Changing a minibinder against a hydrogenase maturation protease

Target, hydrogenase maturation protease from Chitinibacteraceae: MSFTHDLAQIFSRPTQIVGIGNPLRSDDGVGCYIADTLAQQLPSGSPHAALNVEDVIENHVFALASGPAEHILLVDAISGSGQTPGSLVLGKLRELETGGGYSTHKLALSMAAQLLEQQGKQVYLLGISAHNIDFGLQMEPAIQDSAATVIDLLCQHAGRSH

Starting binder: HKLTKKEKKKKYKKLVKNLKPLVKRLAKFRGVEDDVIELMLEFIEEFSKASKEKQKKVLDKYLKKLPKRLKVFIEGIANFLAAFS

Computed backbone of the complex, before any changes:
Amino acid sequence: MSFTHDLAQIFSRPTQIVGIGNPLRSDDGVGCYIADTLAQQLPSGSPHAALNVEDVIENHVFALASGPAEHILLVDAISGSGQTPGSLVLGKLRELETGGGYSTHKLALSMAAQLLEQQGKQVYLLGISAHNIDFGLQMEPAIQDSAATVIDLLCQHAGRSH
Amino acid sequence: HKLTKKEKKKKYKKLVKNLKPLVKRLAKFRGVEDDVIELMLEFIEEFSKASKEKQKKVLDKYLKKLPKRLKVFIEGIANFLAAFS
Repeated sequence: MSFTHDLAQIFSRPTQIVGIGNPLRSDDGVGCYIADTLAQQLPSGSPHAALNVEDVIENHVFALASGPAEHILLVDAISGSGQTPGSLVLGKLRELETGGGYSTHKLALSMAAQLLEQQGKQVYLLGISAHNIDFGLQMEPAIQDSAATVIDLLCQHAGRSH
Repeated sequence: HKLTKKEKKKKYKKLVKNLKPLVKRLAKFRGVEDDVIELMLEFIEEFSKASKEKQKKVLDKYLKKLPKRLKVFIEGIANFLAAFS
């Protein structure tokens, strides 16, 4: 399935984009950056929304579980396979977890996803392969490029007329 | 198909039953001590059985007993349970 086709399917229902990460950890801030940017760019009255939860999804998961969105799109830095930095993956979180790798937040995401799924939400992950998660305020150029691409694609799909 | 009052109560009981182990795992992930986790589970049990009129009182009772760093987490649980009660 193409990446664009999968995004169109996700955004065919009300979707909450959830940015995850640590802005003080270089590339691990990419999900936060994408979510903050989208929260500013998505139109008023959209059935879709973006929220930056940083590294504390557990503080938000209960509101998300009782909220109006039918789909939850997690946006997070990932690691673990020999992927080129900035490479994108998209899929249902449960299916991607069979890969065995962990992001810095994967364990909390699995627990949060279980609650969301019990409340009938479909949980997806848009993962950006991160290289540098040392202390730092700037993302590597490849990650910045991928973030810009993701923002454009998500705005395109989430900003469409419904 | 409309749910009866009995069916809604049964669904809520199942929600509470499933919530407890998830809250326990999330709290352990955050490094919450076992005795504090037990108190959080007691909160869930008492809050879930409380009438809507008493829910705020139960929440306030447990917020006084629990570490302040857990306030947002506990209020999130309360709001979630209240939404489905």

All structures and binding outcomes here are computational estimates, and none has been measured.

1. The starting binder has no reliable modelled placement on the target, so Leu26, in its first helix, has no known partner. What does Leu26Met do? Result: The mutant is superior by the score and becomes the working design. The binder now settles on the target, with Met26 against the target's Met111. An unbranched, flexible side chain may fit this nonpolar surface more easily than leucine does.

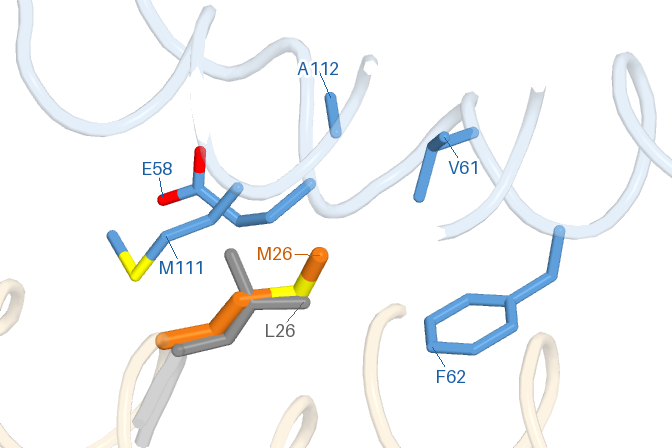
Leu26Met near the target's Glu58, Phe62 and Met111, with the old side chain gray, the new one orange and target residues blue. Only one of the repeated predictions is pictured each time, with dashes for its possible hydrogen bonds; the discussion ignores those that don't recur across predictions.

2. The binder's Leu19, also in helix 1, rests on the target's Phe62. How does Leu19Phe, which offers that ring an aromatic partner, compare? Result: Predicted affinity is much lower, and the change is dropped. The complex no longer has a dependable arrangement. Two rings can pair well, but the space here may be too tight for a second one.

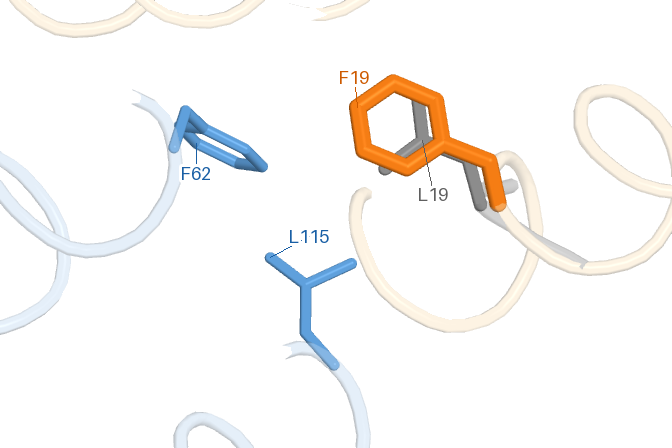
Leu19Phe with the target's Phe62 and Leu115.

3. Near the end of helix 1, Phe29 lies against the target's Leu107, Ala108 and Met111. What follows from Phe29His? Result: The change is computed to be favorable and is kept. His29 touches the same residues, and the binder's Met26 now also reaches the target's Phe62. A smaller, more polar ring may suit the edge of this patch and let the helix sit better.

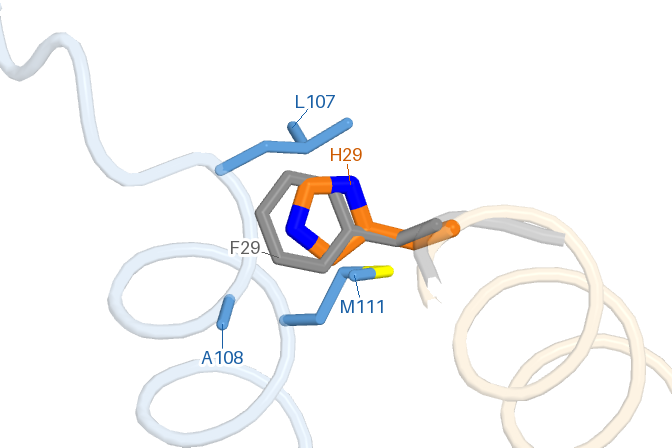
Phe29His with the target's Leu107, Ala108 and Met111.

4. In the working design, Leu19 meets the target's Phe62, His29 meets its Leu107, Ala108 and Met111, and Val72, in helix 4, meets its Asn59. What about Leu19Val/His29Phe/Val72Gly? Result: This mutant is far inferior by the score and is discarded. Its position on the target is uncertain. Phe29 allowed a defined complex earlier, so suspicion falls on the other changes: valine shortens the reach toward Phe62, and glycine removes a side chain and can loosen a helix.

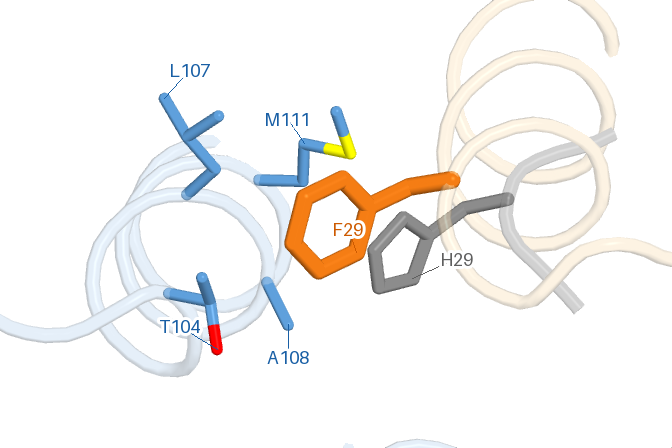
His29Phe with the target's Leu107, Ala108 and Met111.

5. The binder's His1 and Thr4 sit in a loop with no lasting hold on the target, while His29 covers the target's Leu107, Ala108 and Met111. How does His1Ser/Thr4Ser/His29Met fare? Result: It is predicted to diminish binding and is set aside. The serines make no regular contact and Met29 keeps histidine's partners, but the binder's Leu22 loses the target's Met111. Methionine may disturb the neighboring packing, though the loop changes could also contribute.

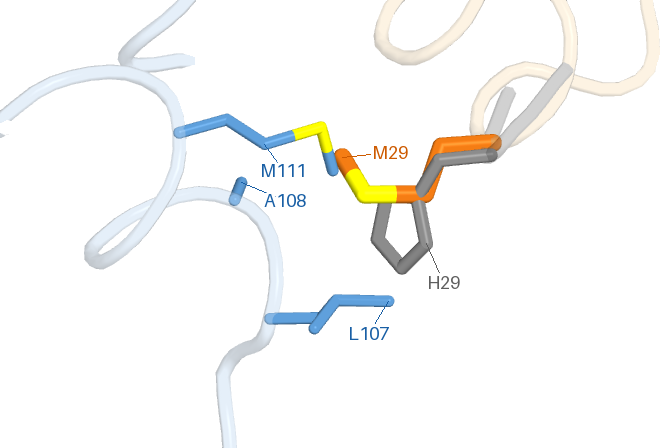
His29Met with the target's Leu107, Ala108 and Met111.

6. The binder's Leu15, in helix 1, just grazes the target's Gln119, while Val23 in helix 1 and Ile77 in helix 4 both press on the target's Phe62. What happens with Leu15Tyr/Val23Ile/Ile77Trp? Result: The combination is computed to be strongly unfavorable and is not kept. No clear binding position remains. Every change adds bulk, and crowding around Phe62 is plausible, but no one change can be singled out.

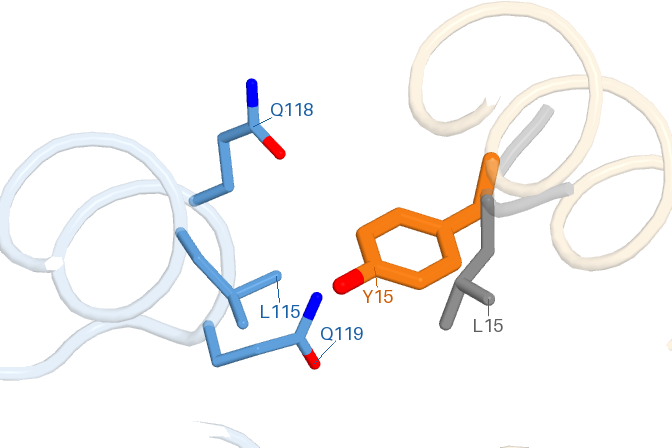
Leu15Tyr, overlaid on the working design's pose, with the target's Leu115, Gln118 and Gln119.

7. The binder's Leu19 still sits on the target's Phe62. What is the effect of Leu19Met, a flexible side chain of similar size? Result: Predicted affinity is far lower, so leucine stays. The binder cannot be placed with any certainty. Since phenylalanine and methionine are each unfavorable alone, and valine appears in another unfavorable mutant, this site probably needs leucine's particular branched shape.

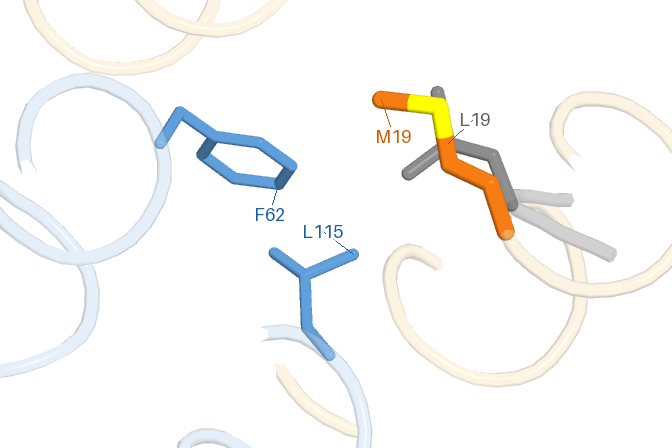
Leu19Met with the target's Phe62 and Leu115.

8. Leu15 brushes the target's Gln119 and Leu19 touches its Phe62, while Phe80, in helix 4, spans its Phe62, Ala65, Leu115 and Gln119. Where does Leu15Phe/Leu19Phe/Phe80Met lead? Result: It is predicted to diminish binding sharply and is dropped. The modelled complex is again unresolved. Leu19Phe did this alone in an earlier design, so the mutant says little about position 15 or the loss of the broad ring at 80.

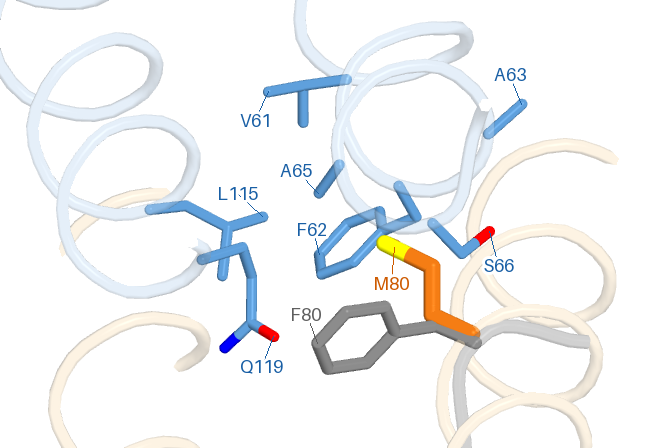
Phe80Met, overlaid on the working design's pose, with the target's Phe62, Ala65, Leu115 and Gln119.

9. Gly76, in the binder's helix 4, has only a glancing contact with the target's Phe62. What does a large ring do here, in Gly76Trp? Result: The mutant is greatly inferior by the score, and glycine remains. No trustworthy placement is found. A faint contact need not mean spare room: glycine probably lets the helix approach Phe62 closely, and tryptophan would obstruct that approach.

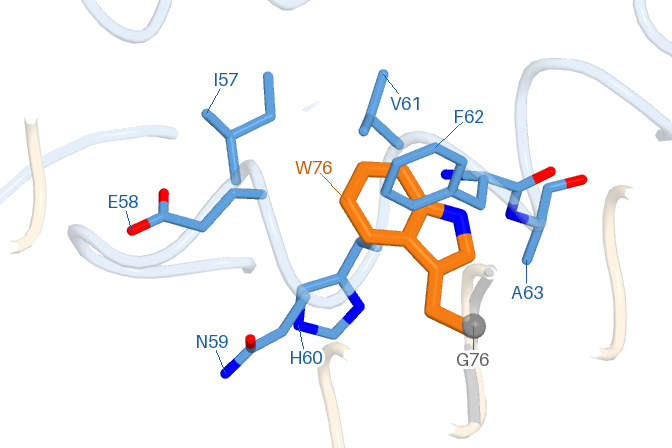
Gly76Trp, overlaid on the working design's pose, with the target's Glu58, Asn59 and Phe62.

10. About a turn earlier in that helix, Phe73 lies across the target's Glu58 and Phe62. How does Phe73Leu compare? Result: The change is computed to be unfavorable and is not adopted. Leu73 holds on to Phe62 but loses Glu58. It is likely too short to cover both the ring and the carbon stretch of the glutamate.

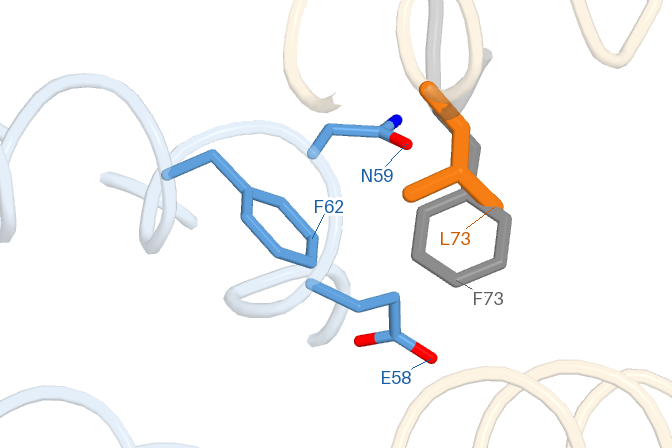
Phe73Leu with the target's Glu58, Asn59 and Phe62.

11. Toward the end of helix 4, Ala83 skims the target's Ser66 and Phe84 leans on it. What comes of Ala83Lys/Phe84Met? Result: Predicted affinity is higher, and this becomes the working design. Lys83 lies along Ser66 and hydrogen-bonds to its backbone, Met84 keeps the serine contact, and the binder's Phe80 gains it too. Lysine's long chain and polar tip seem suited to this rim, although the two changes cannot be credited separately.

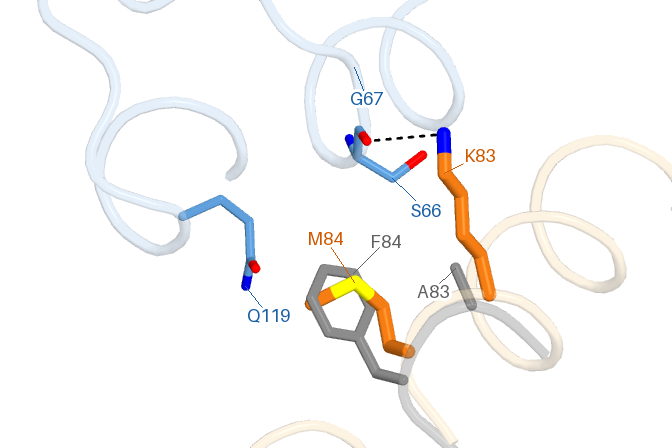
Ala83Lys/Phe84Met with the target's Ser66, Gly67 and Gln119.

12. The binder's Phe73 continues to bridge the target's Glu58 and Phe62. What about Phe73Met? Result: Predicted affinity is essentially unchanged, and the working design keeps phenylalanine. Met73 reaches both target residues. Taken with the leucine mutant, this suggests that reach matters more here than an aromatic ring.

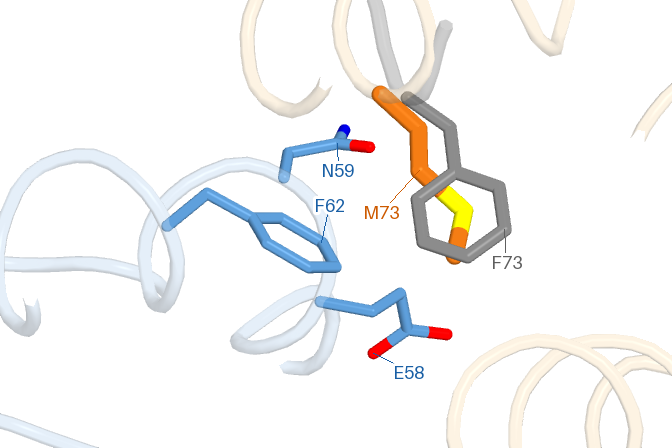
Phe73Met with the target's Glu58, Asn59 and Phe62.

13. Along helix 1, Leu22 contacts the target's Met111, Gln114 and Leu115, Val23 contacts its Phe62, and Arg25 rests on its Met111 while hydrogen-bonding to its Gln114. What does Leu22Lys/Val23Ala/Arg25Trp do? Result: The mutant is computed to be highly unfavorable and is discarded. It has no settled position on the target. A charge among nonpolar neighbors at 22, a gap beside Phe62 at 23 or a bulky ring at 25 could each be responsible.

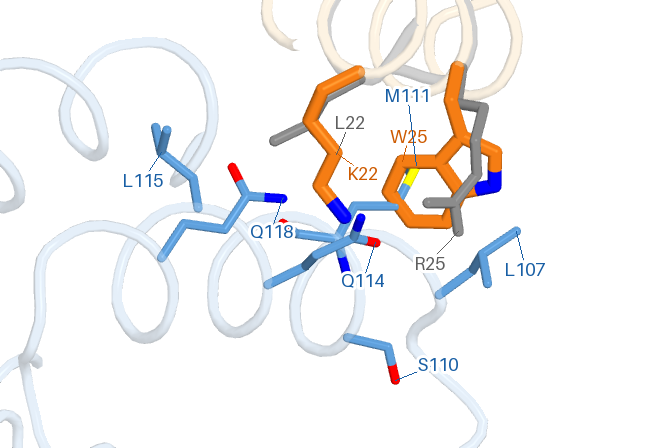
Leu22Lys/Arg25Trp, overlaid on the working design's pose, with the target's Met111, Gln114 and Leu115.

14. Leu22 and Arg25 retain those contacts around the target's Met111 and Gln114, and the binder's Lys71, in helix 4, has no regular partner on the target. How does Leu22Ile/Arg25Met/Lys71Ala fare? Result: It is predicted to boost binding, and all three changes carry forward. Ile22 keeps leucine's partners, Met25 stays on Met111 without the hydrogen bond, and Ala71 remains off the interface. The binder's Met26 gains the target's Glu58, while His29 loses Met111. A better nonpolar fit may outweigh the lost bond, but no change is isolated.

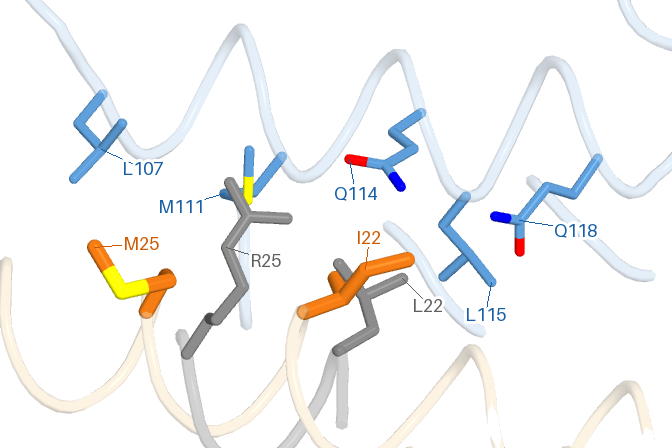
Leu22Ile/Arg25Met with the target's Met111, Gln114 and Leu115.

15. Arg30, in the binder's helix 1, forms salt bridges with the target's Asp55 and Glu58, hydrogen-bonds to the Asp55 backbone and lies along Glu58. Leu15 grazes the target's Gln119, and Ile77 touches its Phe62. What follows from Leu15Val/Arg30Gln/Ile77Val? Result: Predicted affinity is much lower, and the mutant is dropped. Both valines keep their predecessors' contacts, whereas Gln30 only brushes the target's Glu58 and Asn59. Losing the positive charge opposite two acidic residues is the likeliest cause, though the smaller valines may add to it.

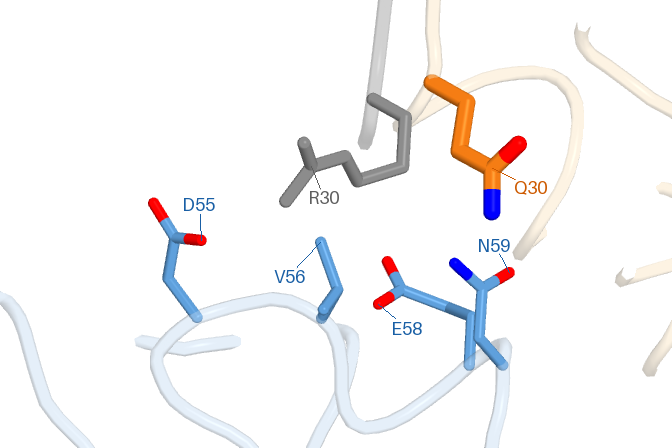
Arg30Gln with the target's Asp55, Glu58 and Asn59.

16. The binder's Glu33 lies in a loop without a consistent target contact, Val72 touches the target's Asn59, and Phe73 covers its Glu58 and Phe62. What is the effect of Glu33Lys/Val72Lys/Phe73Met? Result: The mutant is superior by the score and becomes the working design. Lys33 finds no fixed partner and Lys72 stays on Asn59. Met73 keeps both of the old ring's partners, and its backbone hydrogen-bonds to Asn59. Phe73Met alone was neutral in an earlier design, so the lysines may matter, perhaps by making the binder more positive near an acidic surface.

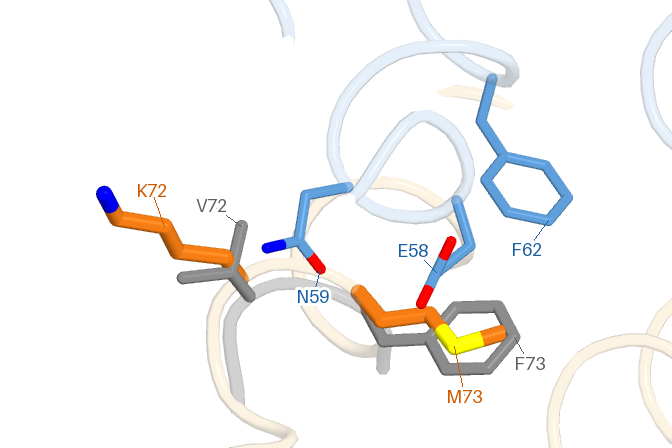
Val72Lys/Phe73Met with the target's Glu58, Asn59 and Phe62.

17. The binder's Met25 lies against the target's Met111, and Gly76 lightly meets its Phe62. How does Met25Leu/Gly76Val compare? Result: The pair is predicted to diminish binding greatly and is not kept. The binder loses its well-defined placement. As with tryptophan, a side chain at 76 may hold helix 4 away from Phe62, although the branched leucine at 25 could share the blame.

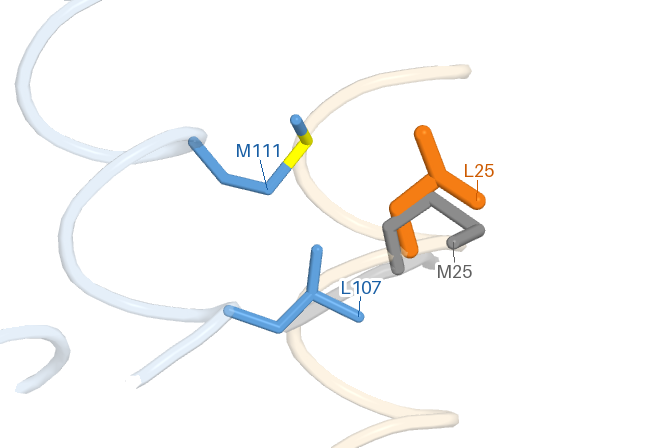
Met25Leu with the target's Leu107 and Met111.

The best design overall is mutant 16, which is far superior to the starting binder by the score and has a confidently predicted interface.

Final binder: HKLTKKEKKKKYKKLVKNLKPIVKMMAKHRGVKDDVIELMLEFIEEFSKASKEKQKKVLDKYLKKLPKRLAKMIEGIANFLAKMS

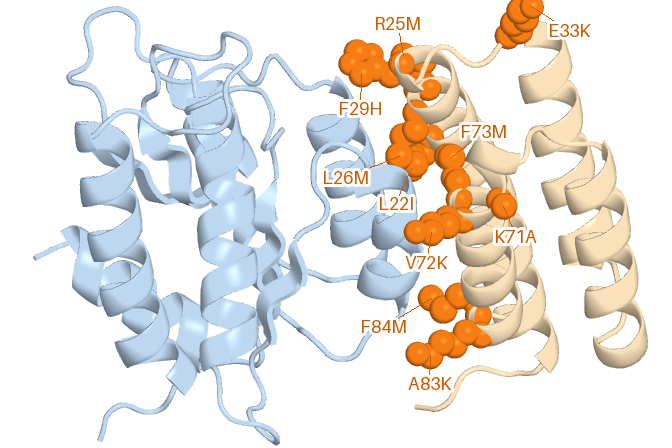
The final complex, with the target pale blue, the binder pale orange and side chains that differ from the start shown as orange spheres.

The predictions favor a binder that surrounds the target's Phe62 with closely fitted nonpolar side chains from two helices: Leu19, Val23 and Met26 from helix 1, and Met73, Ile77 and Phe80 from helix 4. Position 19 is best left as leucine and 76 as glycine. Position 73 needs the reach of methionine or phenylalanine to cover the target's Glu58 as well, while Phe80 extends the contact to the target's Leu115 and Gln119.

On the neighboring patch around the target's Met111, the predictions favor nonpolar side chains at binder positions 22, 25 and 26, here isoleucine and two methionines, with histidine at 29 beside the target's Leu107 and Ala108. The edges appear to suit long, positive side chains: Arg30 at the target's Glu58, Lys72 at its Asn59, and Lys83, alongside Met84, at its Ser66.

The clearest things to avoid, by these predictions, are replacing Leu19, adding bulk at 76 and shortening 73 to leucine. Mutants with several changes also argue, less directly, against crowding or hollowing out the packing around the target's Phe62, putting a charge at binder position 22 and removing the one at 30.